The target is formate dehydrogenase from Gammaproteobacteria.

Target sequence: MSSELDHLIKMINQIASNIAIGENDTVASEKVADHIRRFWAKSMKQQIISYVEQGGDQLQPAAIAAVRLLN

Starting antibody Fv, numbered sequentially along each chain: VH: QVQLVQSGAEVKKPGASVKVSCKAFGYTFTNRAMHWVRQAPGQGLEWVGWINPGYGETKYAQKFQGRVTMTRDTSISTAYMELSRLRSDDTAVYYCARLTKKRGVLAFEVWGQGTMVTVSS VL: DIQMTQSPSSVSASVGDRVTIACRASQDINNNLNWYQQRPGKAPQLLIYAASSLQSGVPSRFSGSGSGTDFTLTINSLQPEDFATYYCQQTFKAPLTFGGGTKLEIK

Predicted starting complex, target first:
């Protein structure tokens, strides 16, 4: 059974893949960050921020960059 | 079987630099951040930072910012930690370790054997 | 930074005893608390993760409990091989921090 964190990792990678099609890395990360700001609960944001701060394993580059923009 | 194998012990003088290596086996090296933790003789454990080997990105504990550099060579699945301007209180065993996500919580499941670095005049 | 406070710093006990070790976080870390065992001259080994989950291969005499800020490691029937130093550690946020350690000495 997947944990909430496992689900968040899958979600942000999928968001990054879908939103970033045809975009440069800067634009892609900004769009992913905007999506997270608008639609993710505070607890979800806190979890993914902490995960990136600890290495961000298995996250796409655009997802990592987006999470860093959330602060 | 996941395994981390570190370089041998080092003796250095104050002001010098040391570079410790950590070779990874049994998993895709570029998919996991490599962490470094140190332990002074008779003391507790202190986190130094990590490198993401896929992208080369790093994060260092504030205490080490400006003195530590983490790098990697993906062709040989090896991470490096270099500590500069060594002081006697940098004498410690330096461990590489890999976090694993277990039930939504990160834990250091795999550790290298440790590398003793001695800084003495 | 999240400070982890372990107590006691050392304990002497006999084989068969029940030993408890306390760990306190300076702020709420939910269940992001791990316990490590370190035998002399060896790297630390993961013992318990997520406050109460036993790592594979760890004997059932070890247990962990707590959440939030207060956590406990318990060894129910102390064995000679349990002679080691035990560390708690939080992975709630960087910098990752460890307790000061508890040295368990067997009489």
């Amino acid at each position: 059974m997947s944990s909430e964190l496992d689900h968040l990792i899958k979600m942000i990678n999928q968001i990054a893949s879908n939103i970033a099609i045809g975009e440069n890395d800067t634009v892609a990360s900004e769009k992913v960050a905007d999506h997270i700001r608008r639609f993710w609960a505070k607890s979800m944001k806190q979890q993914i921020i902490s995960y990136v701060e600890q290495g961000g394993d298995q996250l796409q580059p655009a997802a990592i960059a987006a999470v860093r923009l959330l602060n | 079987q996941v395994q981390l194998v570190q370089s041998g012990a080092e003796v250095k003088k104050p002001g010098a630099s040391v570079k410790v290596s950590c070779k990874a086996f049994g998993y895709t090296f570029t998919n996991r951040a490599m962490h470094w933790v140190r332990q002074a003789p008779g003391q507790g454990l202190e986190w130094v930072g990590w490198i993401n080997p896929g992208y080369g990105e790093t994060k260092y504990a504030q205490k080490f910012q400006g003195r530590v550099t983490m790098t990697r060579d993906t062709s040989i699945s090896t991470a490096y930690m270099e500590l500069s301007r060594l002081r006697s209180d940098d004498t410690a065993v330096y461990y590489c370790a890999r976090l694993t996500k277990k039930r939504g919580v990160l834990a250091f499941e795999v550790w290298g054997q440790g590398t003793m670095v001695t800084v003495s005049s | 930074d999240i400070q982890m406070t372990q107590s006691p710093s050392s304990v002497s006990a006999s084989v068969g005893d029940r030993v408890t070790i306390a760990c306190r976080a300076s702020q709420d870390i939910n269940n992001n608390l791990n316990w490590y065992q370190q035998r002399p001259g060896k790297a630390p080994q993961l013992l318990i993760y997520a406050a109460s989950s036993l790592q594979s291969g760890v004997p059932s005499r070890f247990s962990g409990s707590g959440s939030g800020t207060d956590f406990t490691l318990t060894i129910n029937s102390l064995q000679p091989e349990d002679f080691a130093t035990y560390y708690c550690q939080q992975t709630f946020k960087a910098p990752l921090t460890f307790g000061g350690g508890t040295k368990l000495e067997i009489k």

All structures and binding effects here are computed predictions, with no experimental measurement behind them.

Heavy K59L/L106V ranks worse than the starting design, which serves as the initial reference. In the reference, heavy K59 lies against target E53, and heavy L106 against target Y51 and Q54. The mutant cannot be placed reliably on the target. Losing a positive charge beside a glutamate could matter, as could shortening the leucine, but the effects are not separated.

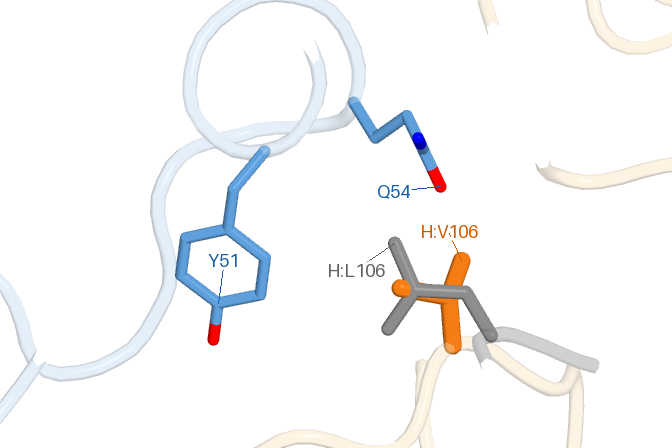
Heavy L106V beside target Y51 and Q54, with the old side chain in gray, the new one in orange and target residues in blue. Only one of the repeated predictions is pictured each time, with dashes for its possible hydrogen bonds; some don't hold up in repeat predictions, and the text doesn't count them.

Heavy T100S is predicted to weaken binding. Heavy T100 has no stable contact with the target, and the mutant's binding mode is uncertain, so contacts do not explain the result. The threonine methyl group may help shape CDR-H3.

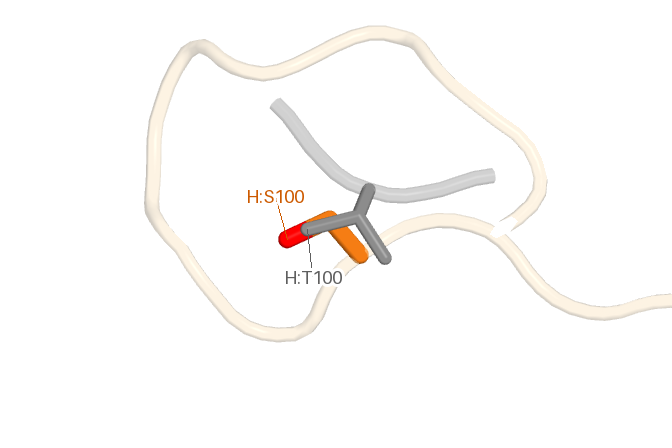
Heavy T100S, with no target residue near enough to show.

Heavy N31L/A33H is predicted to be harmful. Heavy N31 only grazes target D57 and Q58, while heavy A33 sits against target G55 and hydrogen-bonds through its backbone to target D57. No dependable complex emerges for the mutant. Histidine may be too large for the alanine's space, though either edit could be responsible.

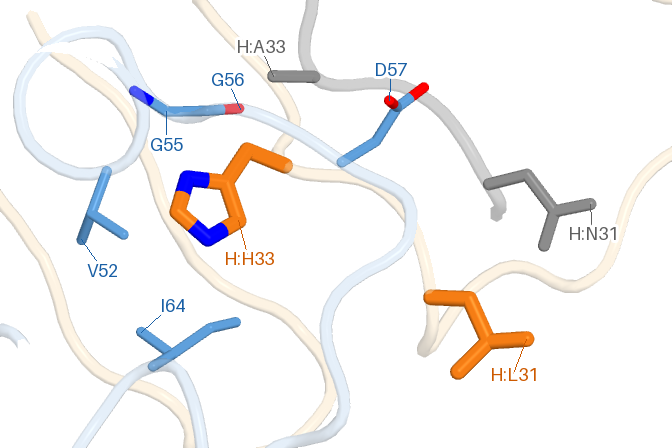
Heavy N31L/A33H with target V52, G55, G56, D57 and I64.

Light F92K is predicted to bind better and becomes the reference. The backbone of this CDR-L3 residue keeps its hydrogen bond to target S50 and adds one to target Q54. Heavy N31 also gains a backbone-to-backbone hydrogen bond with target Q58. Since these are main-chain contacts, lysine probably acts indirectly, perhaps by suiting polar surroundings better than an aromatic ring does.

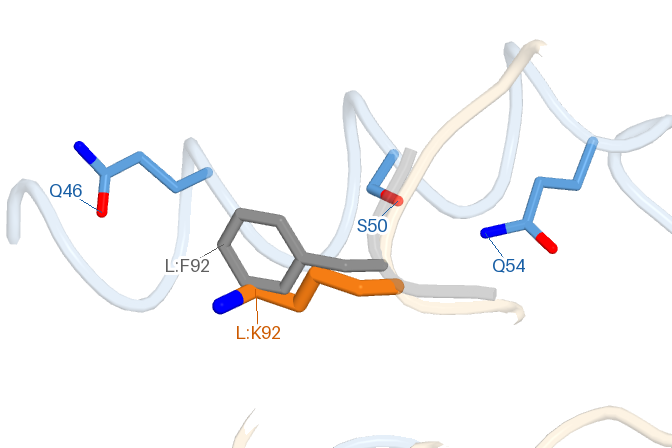
Light F92K with target Q46, S50 and Q54.

Heavy L99R/K101A ranks far worse than this new reference. Before the edits, heavy L99 just brushes target Q54 and D57, while heavy K101 lies across target L5 and I9 and forms a salt bridge with target D6. The mutant has no trustworthy placement. Alanine offers neither lysine's reach nor its charge, but the added arginine may also contribute.

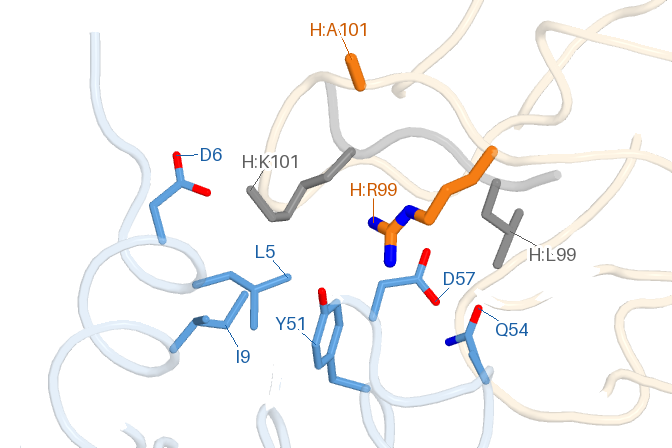
Heavy L99R/K101A overlaid on the reference pose, with target L5, D6, I9, Y51, Q54 and D57.

Light L96S is predicted to bind worse. The leucine rests against target Q54, which serine hardly reaches. Heavy L99 now packs against that glutamine, but the hydrogen bonds from light K92 to target Q54 and from heavy N31 to target Q58 disappear. This suggests that target Q54 benefits from a substantial nonpolar neighbour here.

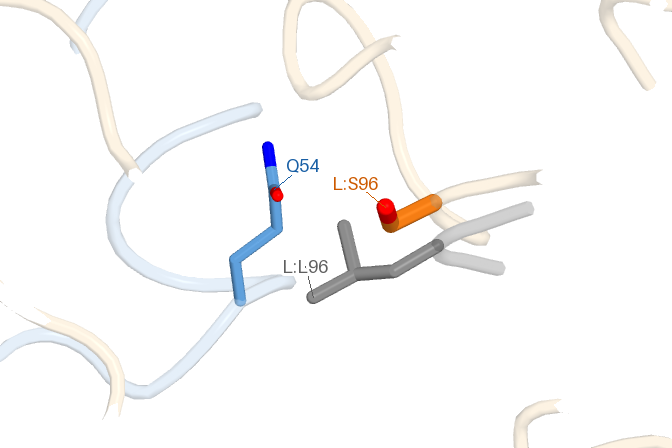
Light L96S beside target Q54.

Heavy G104A/light T91Q ranks worse. Heavy 104 trades faint contact with target S3 and L5 for faint contact with target M1 and D6, and light 91 keeps its backbone hydrogen bond to target Q54. Heavy K101 gives up target L5 and D6 for a backbone hydrogen bond to target Q58, while heavy R103 takes over the salt bridge and meets target I9. Heavy K59 also loses its packing against target E53. The rearranged CDR-H3 contacts may be less favorable, but neither edit can be singled out.

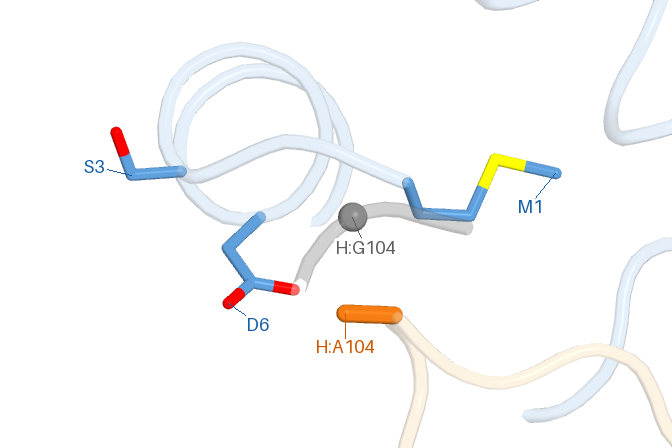
Heavy G104A with target M1, S3 and D6.

Heavy R103P is predicted to weaken binding greatly. The arginine only skims target S3, so lost contact hardly accounts for the change, and the mutant's position is unresolved. Proline restricts the backbone and removes an amide hydrogen, which may distort CDR-H3.

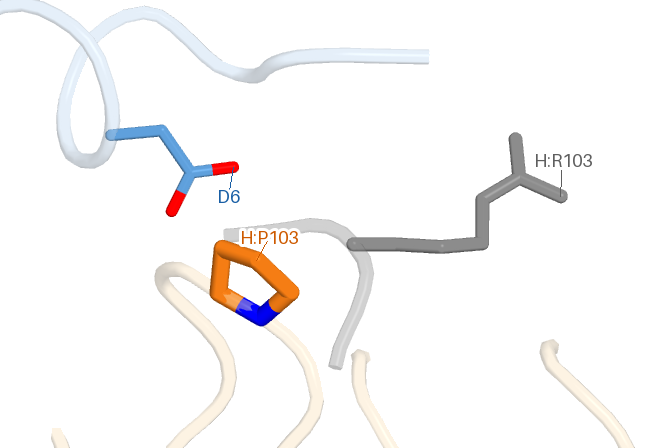
Heavy R103P overlaid on the reference pose, with target D6.

Light A94N ranks far worse. The alanine sits against target E53, whereas the mutant yields no reliable complex. A larger, polar amide may fit poorly where a methyl group makes close contact.

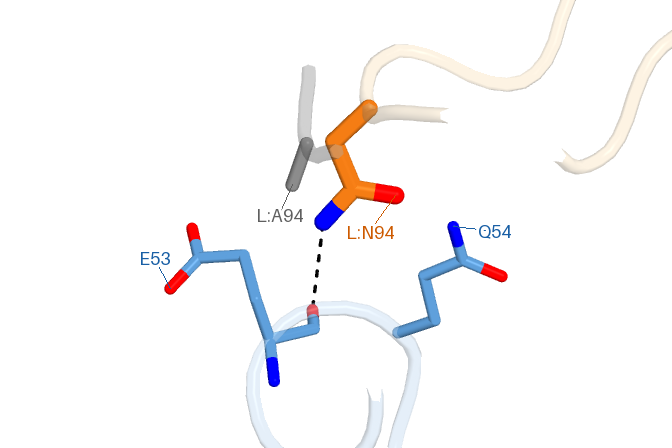
Light A94N with target E53 and Q54.

Light A94S is predicted to be very harmful. Again, alanine's contact with target E53 gives way to an uncertain binding mode. Serine is only a little larger, so polarity, perhaps the cost of shielding a hydroxyl from water, seems a likelier cause than bulk.

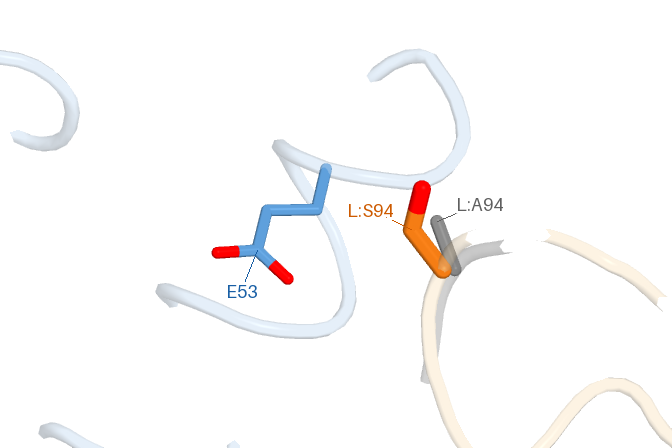
Light A94S beside target E53.

Heavy N52Q/E57R is predicted to strengthen binding, and both CDR-H2 edits enter the reference. Heavy Q52 preserves the asparagine's hydrogen bond to the backbone of target G55. Heavy 57 still lies against target R68, but a salt bridge is replaced by neighbouring positive charges. That would normally be unfavorable, so these contacts do not explain the gain, and neither edit can take the credit alone.

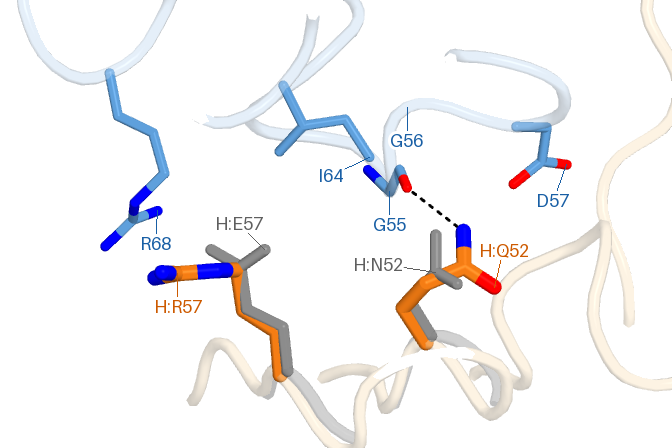
Heavy N52Q/E57R with target G55, G56, D57, I64 and R68.

Heavy A33Y is predicted to bind far worse than the updated reference. Alanine fits against target G55, with its backbone bonded to target D57, while the tyrosine mutant cannot be positioned with confidence. There is probably too little room for a ring between CDR-H1 and this target loop.

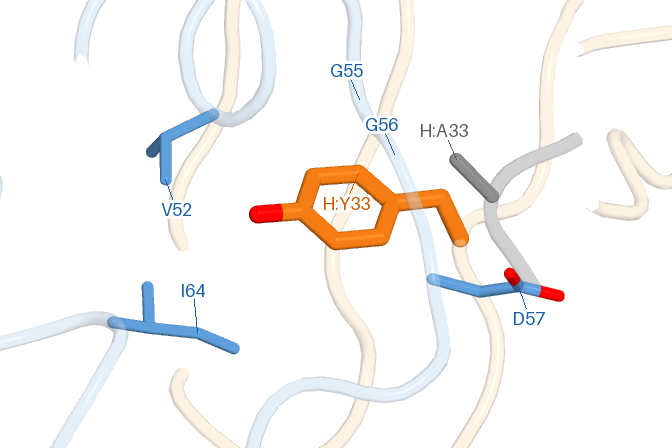
Heavy A33Y with target V52, G55, G56, D57 and I64.

Light L96S, made on the current reference, again ranks worse. Packing against target Q54 fades to a marginal touch. Heavy L99 picks up contact with that residue and heavy Q52 hydrogen-bonds to target D57, but heavy N31, A33 and Y55 lose interactions with target Q58, G55 and I64, respectively. The new contacts apparently do not make up for the leucine.

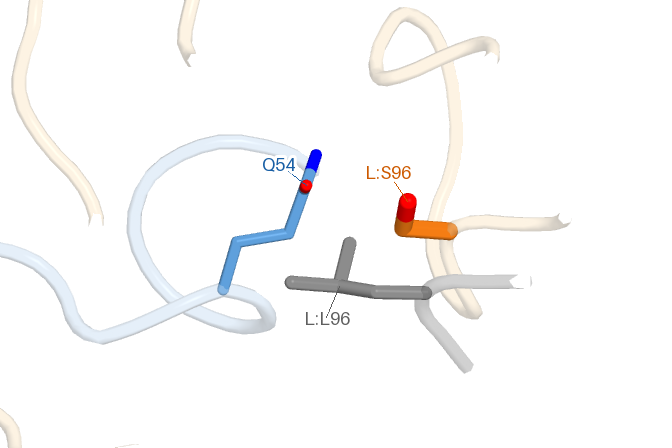
Light L96S next to target Q54.

Heavy R57S/light A94V is predicted to be harmful. Heavy S57 scarcely reaches target R68, which the arginine lay against. Light V94 contacts target Q54 as well as E53, while heavy K59 stops packing against target E53. Removing the like-charge pair does not yield a net gain here, and either lost reach or crowding by valine could be the reason.

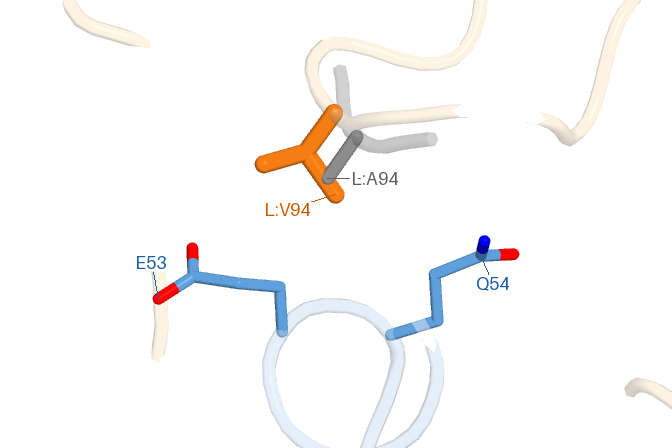
Light A94V with target E53 and Q54.

Light K92F, a return to the starting residue, ranks far worse. Its backbone hydrogen bonds to target S50 and Q54 persist, so they cannot by themselves explain lysine's advantage. The visible losses lie elsewhere: heavy N31 no longer bonds to target Q58, and heavy A33 no longer rests on target G55.

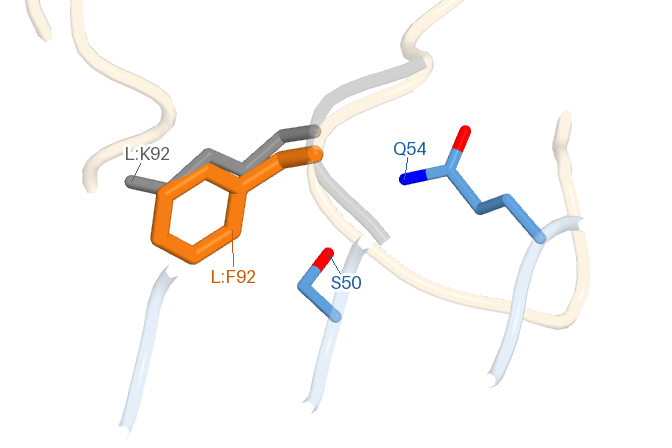
Light K92F with target S50 and Q54.

Heavy A33D/R57Q is predicted to weaken binding sharply. In the reference, heavy A33 meets target G55 and D57, and heavy R57 meets target R68. The mutant's contacts cannot be assigned reliably. Aspartate may crowd the loop and repel target D57, although its effect is not isolated from the glutamine's.

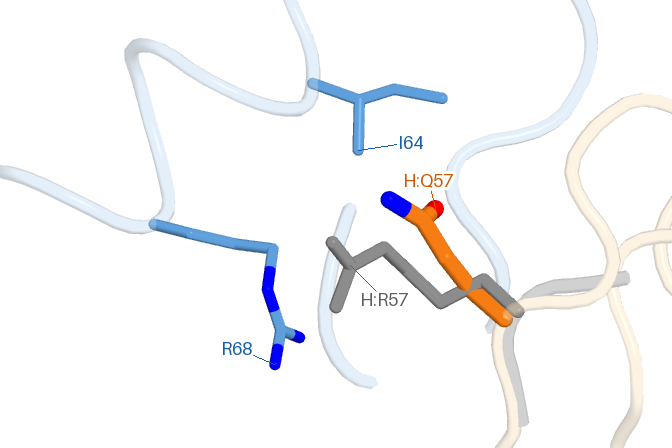
Heavy R57Q overlaid on the reference pose, with target I64 and R68.

Heavy Y55D is predicted to be helpful and is carried forward. Tyrosine leans on target I64, which aspartate only grazes. Nearby, heavy Q52 gains packing against target G55 and a hydrogen bond to target D57, and heavy R57 bonds to the backbone of target G55. Lost are the heavy N31 bond to target Q58, heavy A33 packing against target G55, and a salt bridge from heavy K59 to target E53. The smaller, acidic residue may let its CDR-H2 neighbours settle more favorably on the target loop.

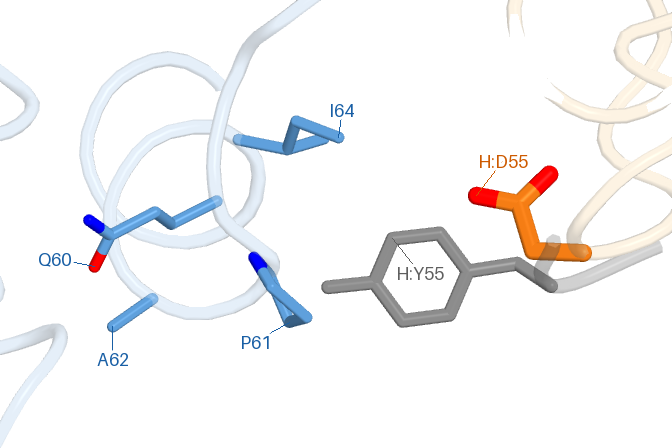
Heavy Y55D with target Q60, P61, A62 and I64.

Light K92F, in this background, is predicted to bind far worse. Its backbone keeps the hydrogen bond to target S50 but loses the one to target Q54. Heavy R103 gains contact with target D6 and I9, including a salt bridge, while heavy R32, K59 and K101 lose packing against target D57, E53 and L5, respectively. Phenylalanine may alter how the whole Fv sits.

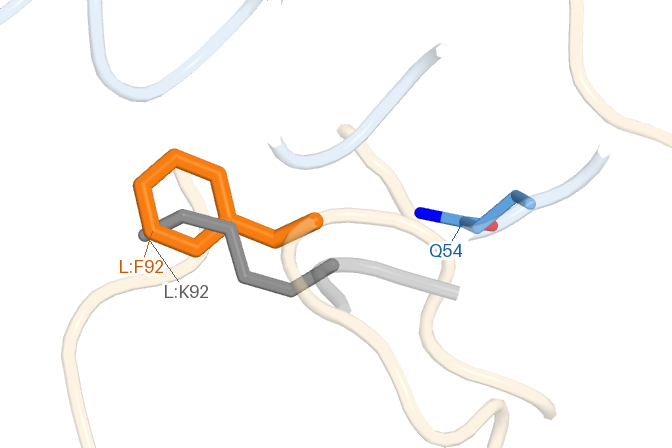
Light K92F beside target Q54.

The best design overall carries heavy N52Q/Y55D/E57R and light F92K. It ranks far better than the start, and its interface is modelled with confidence.

Final sequence: VH: QVQLVQSGAEVKKPGASVKVSCKAFGYTFTNRAMHWVRQAPGQGLEWVGWIQPGDGRTKYAQKFQGRVTMTRDTSISTAYMELSRLRSDDTAVYYCARLTKKRGVLAFEVWGQGTMVTVSS VL: DIQMTQSPSSVSASVGDRVTIACRASQDINNNLNWYQQRPGKAPQLLIYAASSLQSGVPSRFSGSGSGTDFTLTINSLQPEDFATYYCQQTKKAPLTFGGGTKLEIK

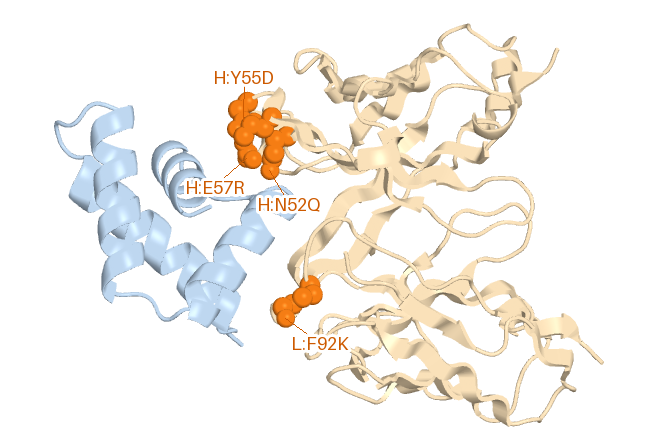
The final complex, with the target in pale blue, the binder in pale orange and side chains that differ from the start as orange spheres.

The predictions favor a binder that surrounds target E53 to D57, where a helix runs into a loop. Heavy H35, W50, Q52 and R57 offer hydrogen bonds to the target backbone there, with heavy R32 and K59 laying long, basic side chains against target D57 and E53. Target Q54 is held by leucines at heavy 106 and light 96 and by the backbone of light 91 and 92. On another target helix, heavy K101 supplies a hydrocarbon stem for target L5 and I9 and a positive charge for target D6.

The clearest predicted preferences are lysine over phenylalanine at light 92, alanine at heavy 33 and light 94, leucine over serine at light 96, and aspartate over tyrosine at heavy 55. Heavy Q52 and R57 are supported as a pair. The predictions disfavor bulk at heavy 33, polar residues at light 94, and the CDR-H3 edits heavy T100S and R103P, even though those loop positions make little direct contact with the target.